# Mutating a minibinder against 4-dimethylallyltryptophan N-methyltransferase

The target is 4-dimethylallyltryptophan N-methyltransferase from Acidobacteriota, possibly a single domain of it. The site spans target loops, strands and helices, and the binder is a 64-residue miniprotein with two helices.

Target sequence: MISRAAVALPAYTEEVVHGLTSRPKTLPCKLLYDDHGSQLFEEITRLPEYYLTRTELGILQDYARNIVQAAGSPVSIVELGAGTATKTGTLLRAFARRQMRVKYFPVDISSGALGDAKERIKEECAKVIIHPVVADFGDGFHFLREIPGRKVVLYLGSSIGNFEWNDATAMLRRVRDQLTDGDALLLGTDMVKAPEILVPAYDDAQGVTEEFSKNILVRLNRELDANFDLDSFRHIAEWSPSQSRMEIFLQSLWPQTATLRTPRLTIQFRQGERIHTENSHKYTLEMIERMLCVSGFKLENTWFDAQKWFALNLARVQAD

Starting binder: MPDDMSEGEREELRAEYRRRREFRKFMRALKKRIDRAEERGGNPDVIERLNALYFKLAELYYEL

Predicted complex (target, then binder):
Amino acid sequence: MISRAAVALPAYTEEVVHGLTSRPKTLPCKLLYDDHGSQLFEEITRLPEYYLTRTELGILQDYARNIVQAAGSPVSIVELGAGTATKTGTLLRAFARRQMRVKYFPVDISSGALGDAKERIKEECAKVIIHPVVADFGDGFHFLREIPGRKVVLYLGSSIGNFEWNDATAMLRRVRDQLTDGDALLLGTDMVKAPEILVPAYDDAQGVTEEFSKNILVRLNRELDANFDLDSFRHIAEWSPSQSRMEIFLQSLWPQTATLRTPRLTIQFRQGERIHTENSHKYTLEMIERMLCVSGFKLENTWFDAQKWFALNLARVQAD
Amino acid sequence: MPDDMSEGEREELRAEYRRRREFRKFMRALKKRIDRAEERGGNPDVIERLNALYFKLAELYYEL
Repeated sequence: MISRAAVALPAYTEEVVHGLTSRPKTLPCKLLYDDHGSQLFEEITRLPEYYLTRTELGILQDYARNIVQAAGSPVSIVELGAGTATKTGTLLRAFARRQMRVKYFPVDISSGALGDAKERIKEECAKVIIHPVVADFGDGFHFLREIPGRKVVLYLGSSIGNFEWNDATAMLRRVRDQLTDGDALLLGTDMVKAPEILVPAYDDAQGVTEEFSKNILVRLNRELDANFDLDSFRHIAEWSPSQSRMEIFLQSLWPQTATLRTPRLTIQFRQGERIHTENSHKYTLEMIERMLCVSGFKLENTWFDAQKWFALNLARVQAD
Repeated sequence: MPDDMSEGEREELRAEYRRRREFRKFMRALKKRIDRAEERGGNPDVIERLNALYFKLAELYYEL
């Protein structure tokens, strides 16, 4: 047999091995978003408990004209993590009332999702010219320099909340460094609120979010030849007041052992032991303003829904 | 690592998990009924009451 040593392990392998051999155990949340995980997340966004998506859409619908006026025109629109662009049409149509053509650059790692976004926007927004950008944020944001004219960068869905503070500010700083005077960021942020609203949004009564959370184990079984027993783990969603975040875990119901075959690893779990898989930070306006400031932006406007559960925040590039 | 959980304790946890799964099926069925009523342009007052019931049951789930 010619060499089998060249069978490539997934790029995430070292991070998984490190997380599962740590105390406390962790797994990288990016693993949640294979094809199946992305489909489950689409279902999550439609759950009655998951207020974030429809609340953000409501703000966009209620304030699109104000956002366009504050952002200025003409601009090109760049959407980081656009996915299938389900919320963006309302804003694109509002910009189209102020400029002859709207150039829209949806950015996502998934070329398939960007194809779906292109089809959606073609149907919904006649004056929009769509330029999909396949990019991994880990590779940086240099593509922004190739977009001429004034830009408004969208980062919606409170996806910023999945980053620790230092990672969030570093990412936003890397975005800012590719922008010029007059350019802006529109940032969607979920706000601090009662755990009675927060917890069900991450642990719905239909179990869709638990299926999404457990998909990380399904993926390891498939891609690293692991043997996790999904029914022996429980999805946990908890509010951390001190960290201002939702924390997501997979909890082992009893003592057990799981193995990976490639690479070879034996993982032992105590009864009740947790794997930390995801965080979602929740913000106050003070936190938002500080995050933007240290990242090189000046907060200019914030729009809330009626209950102040979610905010869209417009910030302008601040000169060093 | 020593096994410090009896088979009876394990079965109780499995039973709890199965009860949660049955409740989820009920909630999914309720949501489907609400969705069908909305799609068909059903009575808005009935739809509102069904949504309120959904959230009431969802709250009870977290109190168990």

All structures and outcomes here are computed predictions and may not reflect real binding. Each step mutates the best binder so far, called the parent sequence, and is compared with it.

## Step 1: M1W

The binder's M1, in its N-terminal loop, only grazes target Q268. Does M1W make the predicted association less stable?

Result: No, stability is about the same, and the parent sequence stays. Tryptophan rests on target W254, but binder L13, R14 and Y17 lose contacts, which may cancel the gain.

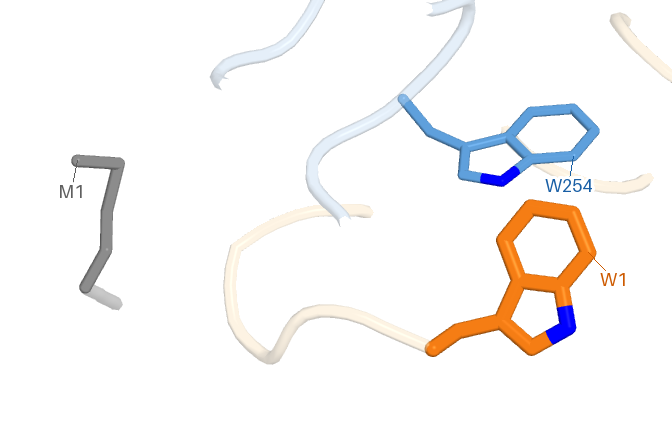
M1W near target W254, with the old binder laid onto the new pose, the old side chain gray, the new one orange and target residues blue. Each close-up shows one of several predicted models, with close polar atoms joined by dashes; only those that persist from model to model count as bonds in the text.

## Step 2: M27L, R28K, F55V

On binder helix 1, M27 lies against target A205 and Q206, while R28 hydrogen-bonds to that glutamine's backbone. On helix 2, F55 covers target P48. How do these mutations alter predicted recognition?

Result: Recognition worsens greatly, and they are discarded. The variant cannot be placed reliably. Shortening these side chains together may remove too much support, though none can be singled out.

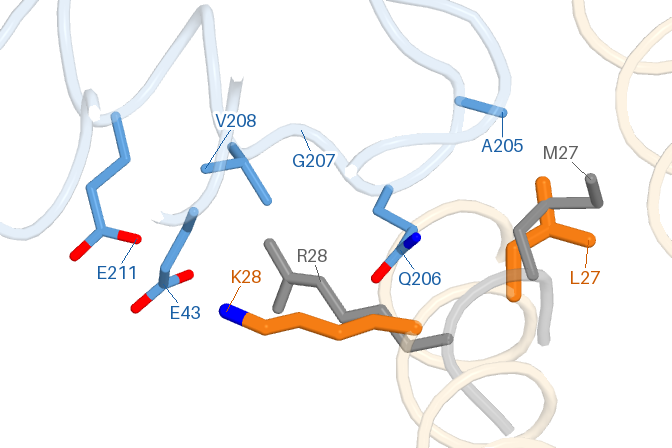
R28K and M27L near target A205, Q206, G207 and E211.

## Step 3: F55V, Y62V

Binder F55 covers target P48, and Y62, near the end of helix 2, touches target P200 and hydrogen-bonds to the D203 and D204 backbone. Is the double valine variant predicted to be better, worse or equivalent?

Result: A worse binder, which is set aside. Its position on the target is uncertain. Valine has less reach, lacks tyrosine's hydroxyl and suits helices poorly, any of which could contribute.

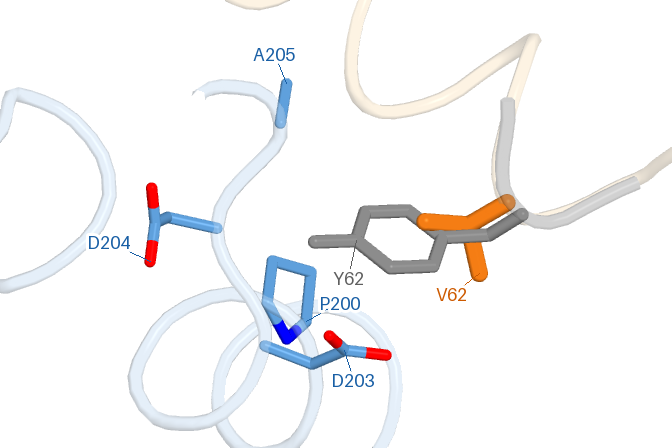
Y62V near target P200, D203, D204 and A205.

## Step 4: R10N, K31Y

On binder helix 1, R10 leans on target W254 and K31 meets target P48 and Q206. Do R10N and K31Y weaken predicted binding?

Result: Yes, and both are dropped. Tyrosine keeps lysine's contacts and adds a hydrogen bond to the target's R46 backbone. However, the short asparagine hardly reaches target W254, and binder L13 leaves target L253. Those losses may outweigh the added bond.

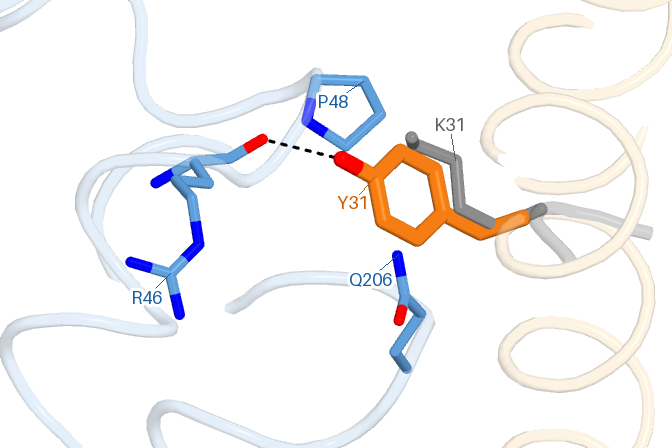
K31Y near target R46, P48 and Q206.

## Step 5: Y17L, R24K

Midway along binder helix 1, Y17 hydrogen-bonds to target K214 and touches D231. Binder R24 lies over target Q206 and G207 and forms a salt bridge with E210. Do these mutations reduce the binder's modelled hold?

Result: No, the hold is much the same, and the parent sequence stands. Lysine preserves the salt bridge and packing. Leucine exchanges tyrosine's contacts for hydrophobic packing on target L253, perhaps an even trade.

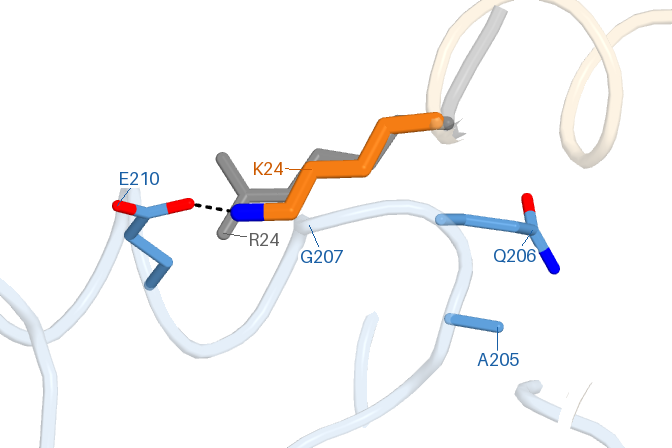
R24K near target Q206, G207 and E210.

## Step 6: D3P, E16D, A58L

These binder residues make only glancing contacts with the target: loop residue D3 with P255, helix 1's E16 with R234, and helix 2's A58 with E49 and A205. Is predicted binding tighter, looser or the same?

Result: Looser, so none is kept. The proline and aspartate find no lasting partner, and leucine presses on target E49. Binder R24 and R28 gain contacts, but M5 leaves target W254 and P255, and L13 leaves target L253. Losing that hydrophobic patch may be the greater cost.

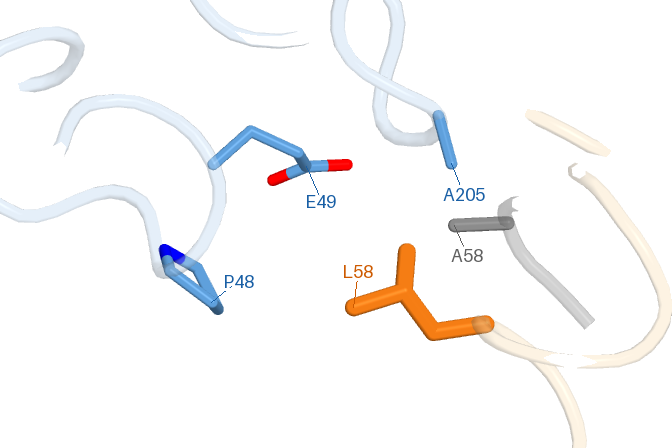
A58L near target P48, E49 and A205.

## Step 7: F55W

Binder F55 presents its ring to target P48. Does F55W make the predicted association less stable?

Result: No, it becomes more stable, and this variant becomes the parent sequence. Tryptophan covers both target P48 and E49, although binder Y62 stops packing against target D203. Aromatic faces pair well with proline, and the broader ring probably buries more surface.

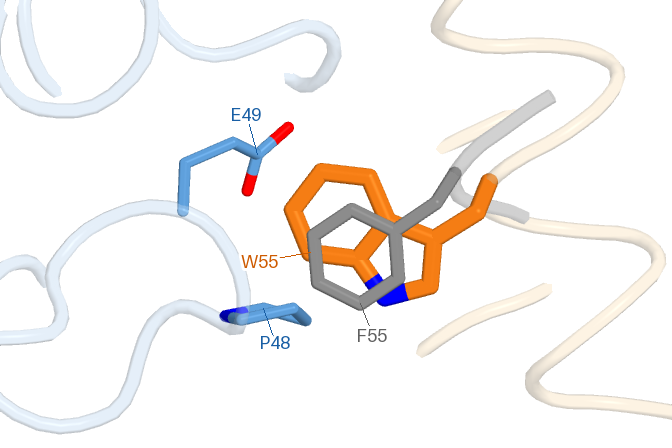
F55W near target P48 and E49.

## Step 8: L13I, K31R, Y62Q

In the new parent sequence, L13 on helix 1 touches target W254, and K31 meets target P48 and Q206. Binder Y62 rests on target P200 and hydrogen-bonds to E49 and the A205 backbone. How do these mutations alter predicted recognition?

Result: Recognition improves, and all three carry forward. Isoleucine reaches both target L253 and W254, while arginine keeps lysine's partners. Glutamine stays on target P200 and bonds to the D203 backbone instead. Binder R24 and Y61 lose polar links to target D203, so better hydrophobic fit may be compensating, but credit cannot be divided.

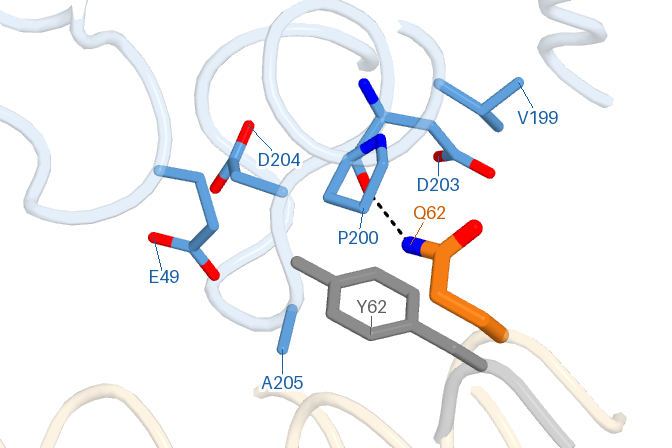
Y62Q near target E49, P200, D203 and A205.

## Step 9: P2N, R24H

Binder P2, in the loop, has no stable target contact. Binder R24 covers target Q206 and G207 and pairs with E210. Is this variant predicted to be better, worse or equivalent?

Result: A better binder, and the new parent sequence. Asparagine also stays off the target. Histidine keeps the packing without the salt bridge, which thus appears dispensable. Binder Y61 regains a hydrogen bond to target D203, though the contacts do not clearly explain the improvement.

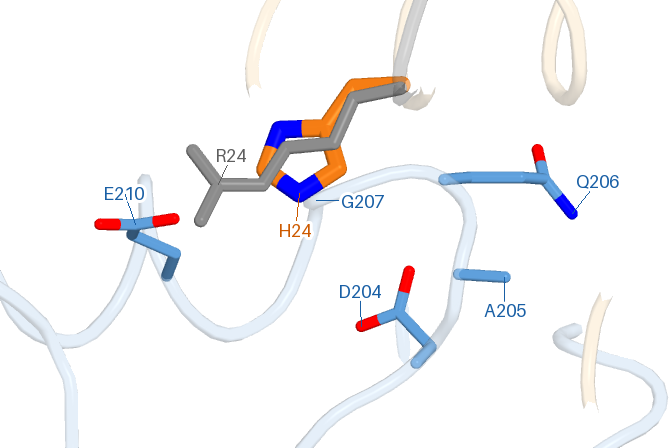
R24H near target Q206, G207 and E210.

## Step 10: R28Y, R31Y

Binder R28 now hydrogen-bonds to the target's Q206 backbone and forms a salt bridge with E211. Binder R31 touches target P48 and Q206. Do tyrosines here weaken predicted binding?

Result: Yes, and the arginines stay. Both rings preserve the packing, but position 28 loses its hydrogen bond and salt bridge. Packing alone seems a poor substitute, although R31Y may share responsibility.

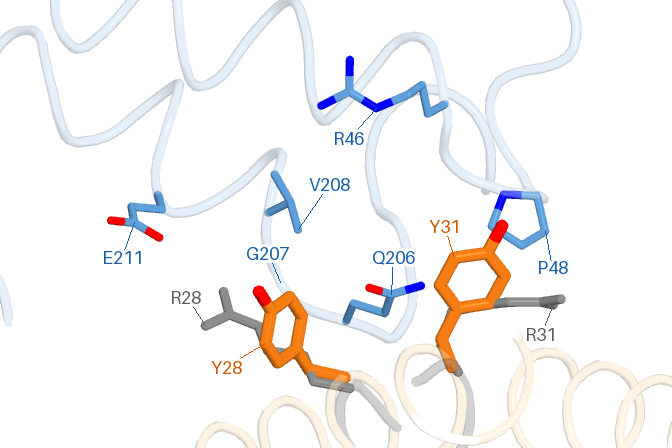
R28Y and R31Y near target P48, Q206 and E211.

## Step 11: I13R, R28E

Binder I13 sits against target L253 and W254, while R28 engages the target's Q206 backbone and E211. Do these mutations reduce the modelled hold?

Result: Yes, severely, and neither is retained. No dependable pose emerges. Arginine would bring charge to a hydrophobic patch, and glutamate could repel target E211, so either may be responsible.

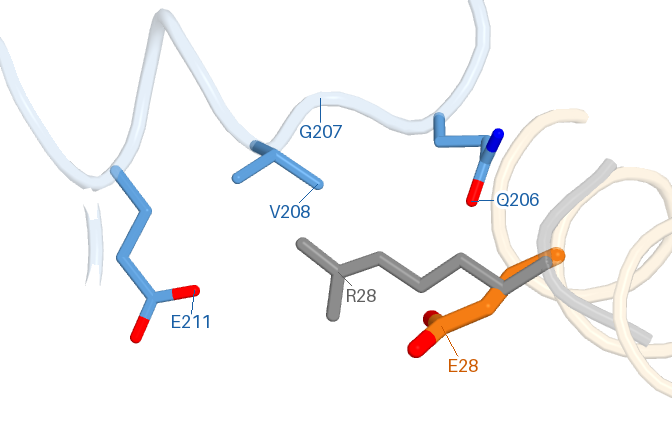
R28E near target Q206 and E211, with the variant laid onto the earlier design's pose.

## Step 12: D3L, R28S

Binder D3 now touches target P255, and R28 holds target Q206 and E211. Is predicted binding tighter, looser or the same with D3L and R28S?

Result: Much looser, leaving the parent sequence in place. The binder shifts, with leucine just brushing target Q271 and serine hydrogen-bonding to target E43. Binder R14 and H24 find new partners, while M5 and R10 lose target P255. Serine may be too short to anchor the helix as arginine does, though D3L could also contribute.

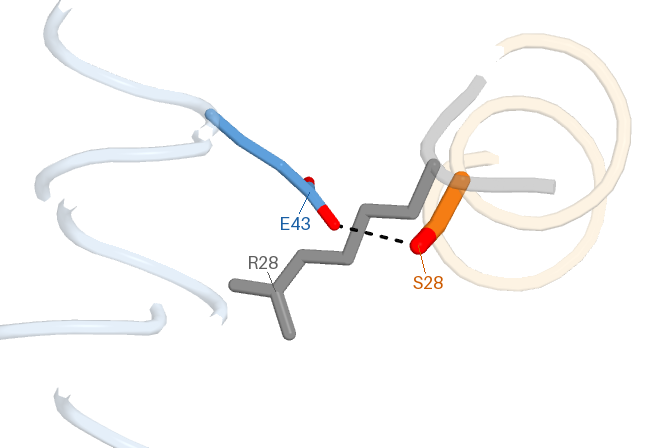
R28S near target E43, with the old binder laid onto the new pose.

## Step 13: M5I, Q62I

The binder's loop residue M5 touches target W254, P255 and Q271. Binder Q62 meets target P200 and bonds to the D203 backbone. Do these isoleucines make the predicted association less stable?

Result: No, stability is about the same, and neither is adopted here. Binder I5 keeps target W254 and P255 but loses Q271. Binder I62 gives up the hydrogen bond and packs against target V199, P200 and D203, a plausibly balanced exchange.

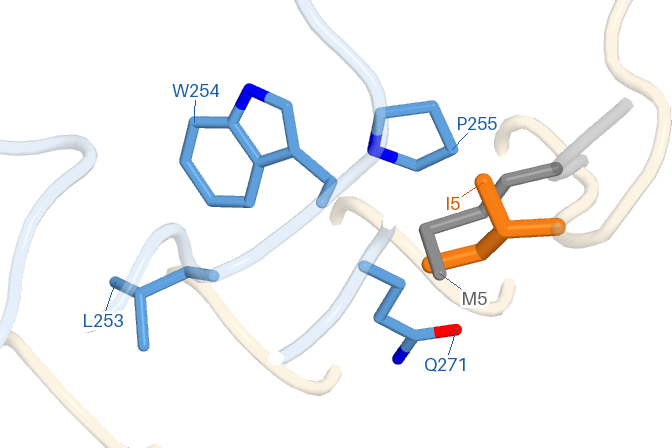
M5I near target W254, P255 and Q271.

## Step 14: M5I, H24Q

Binder M5 contacts target W254, P255 and Q271, and H24 covers target Q206 and G207. How do M5I and H24Q alter predicted recognition?

Result: Recognition improves, and both are kept. Isoleucine again rests on target W254 and P255. Glutamine preserves histidine's packing and adds a hydrogen bond to target E210. That bond may help, although M5I is never tested alone, and binder R21 and R28 lose salt bridges to target D231 and E211, respectively.

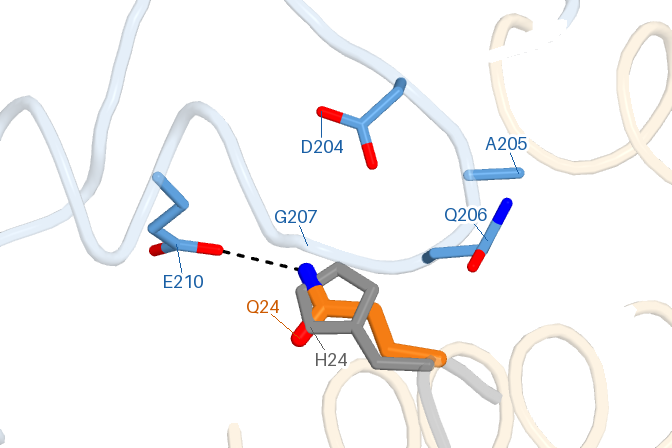
H24Q near target Q206, G207 and E210.

## What this target wants from a binder

The best design comes from step 14 and carries P2N, M5I, L13I, R24Q, K31R, F55W and Y62Q. It has a confidently modelled interface and is predicted to bind far better than the starting binder.

Final binder: MNDDISEGEREEIRAEYRRRREFQKFMRALRKRIDRAEERGGNPDVIERLNALYWKLAELYQEL

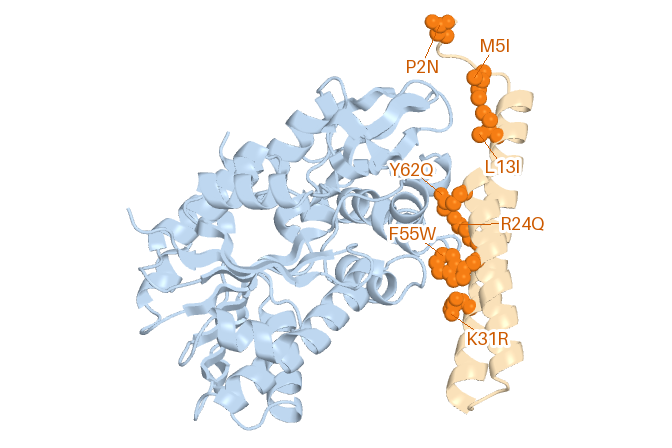
The final complex, with the target pale blue, the binder pale orange and side chains that differ from the start as orange spheres.

The predictions favor hydrophobic side chains at binder positions 5 and 13 against the target's L253–P255 patch, with long arginines at 10 and 14 lying on target W254. At binder position 55, they favor tryptophan over target P48 and E49, the only gain traced to a single mutation.

The target's D203–G207 loop suits packing combined with hydrogen bonds, supplied by binder Q24, M27, R28, R31, Y54, Y61 and Q62. Arginine looks preferable at position 28, where it bonds to the target's Q206 backbone. Binder position 24 need not be charged, and positions 17 and 62 appear to tolerate polar or hydrophobic residues.

The predictions disfavor variants that replace binder R28, shorten R10, put charge at 13, tyrosine at 31 or valine at 55, or loosen the hold around target W254. These cautions all come from combined mutations, so each one's individual cost remains uncertain.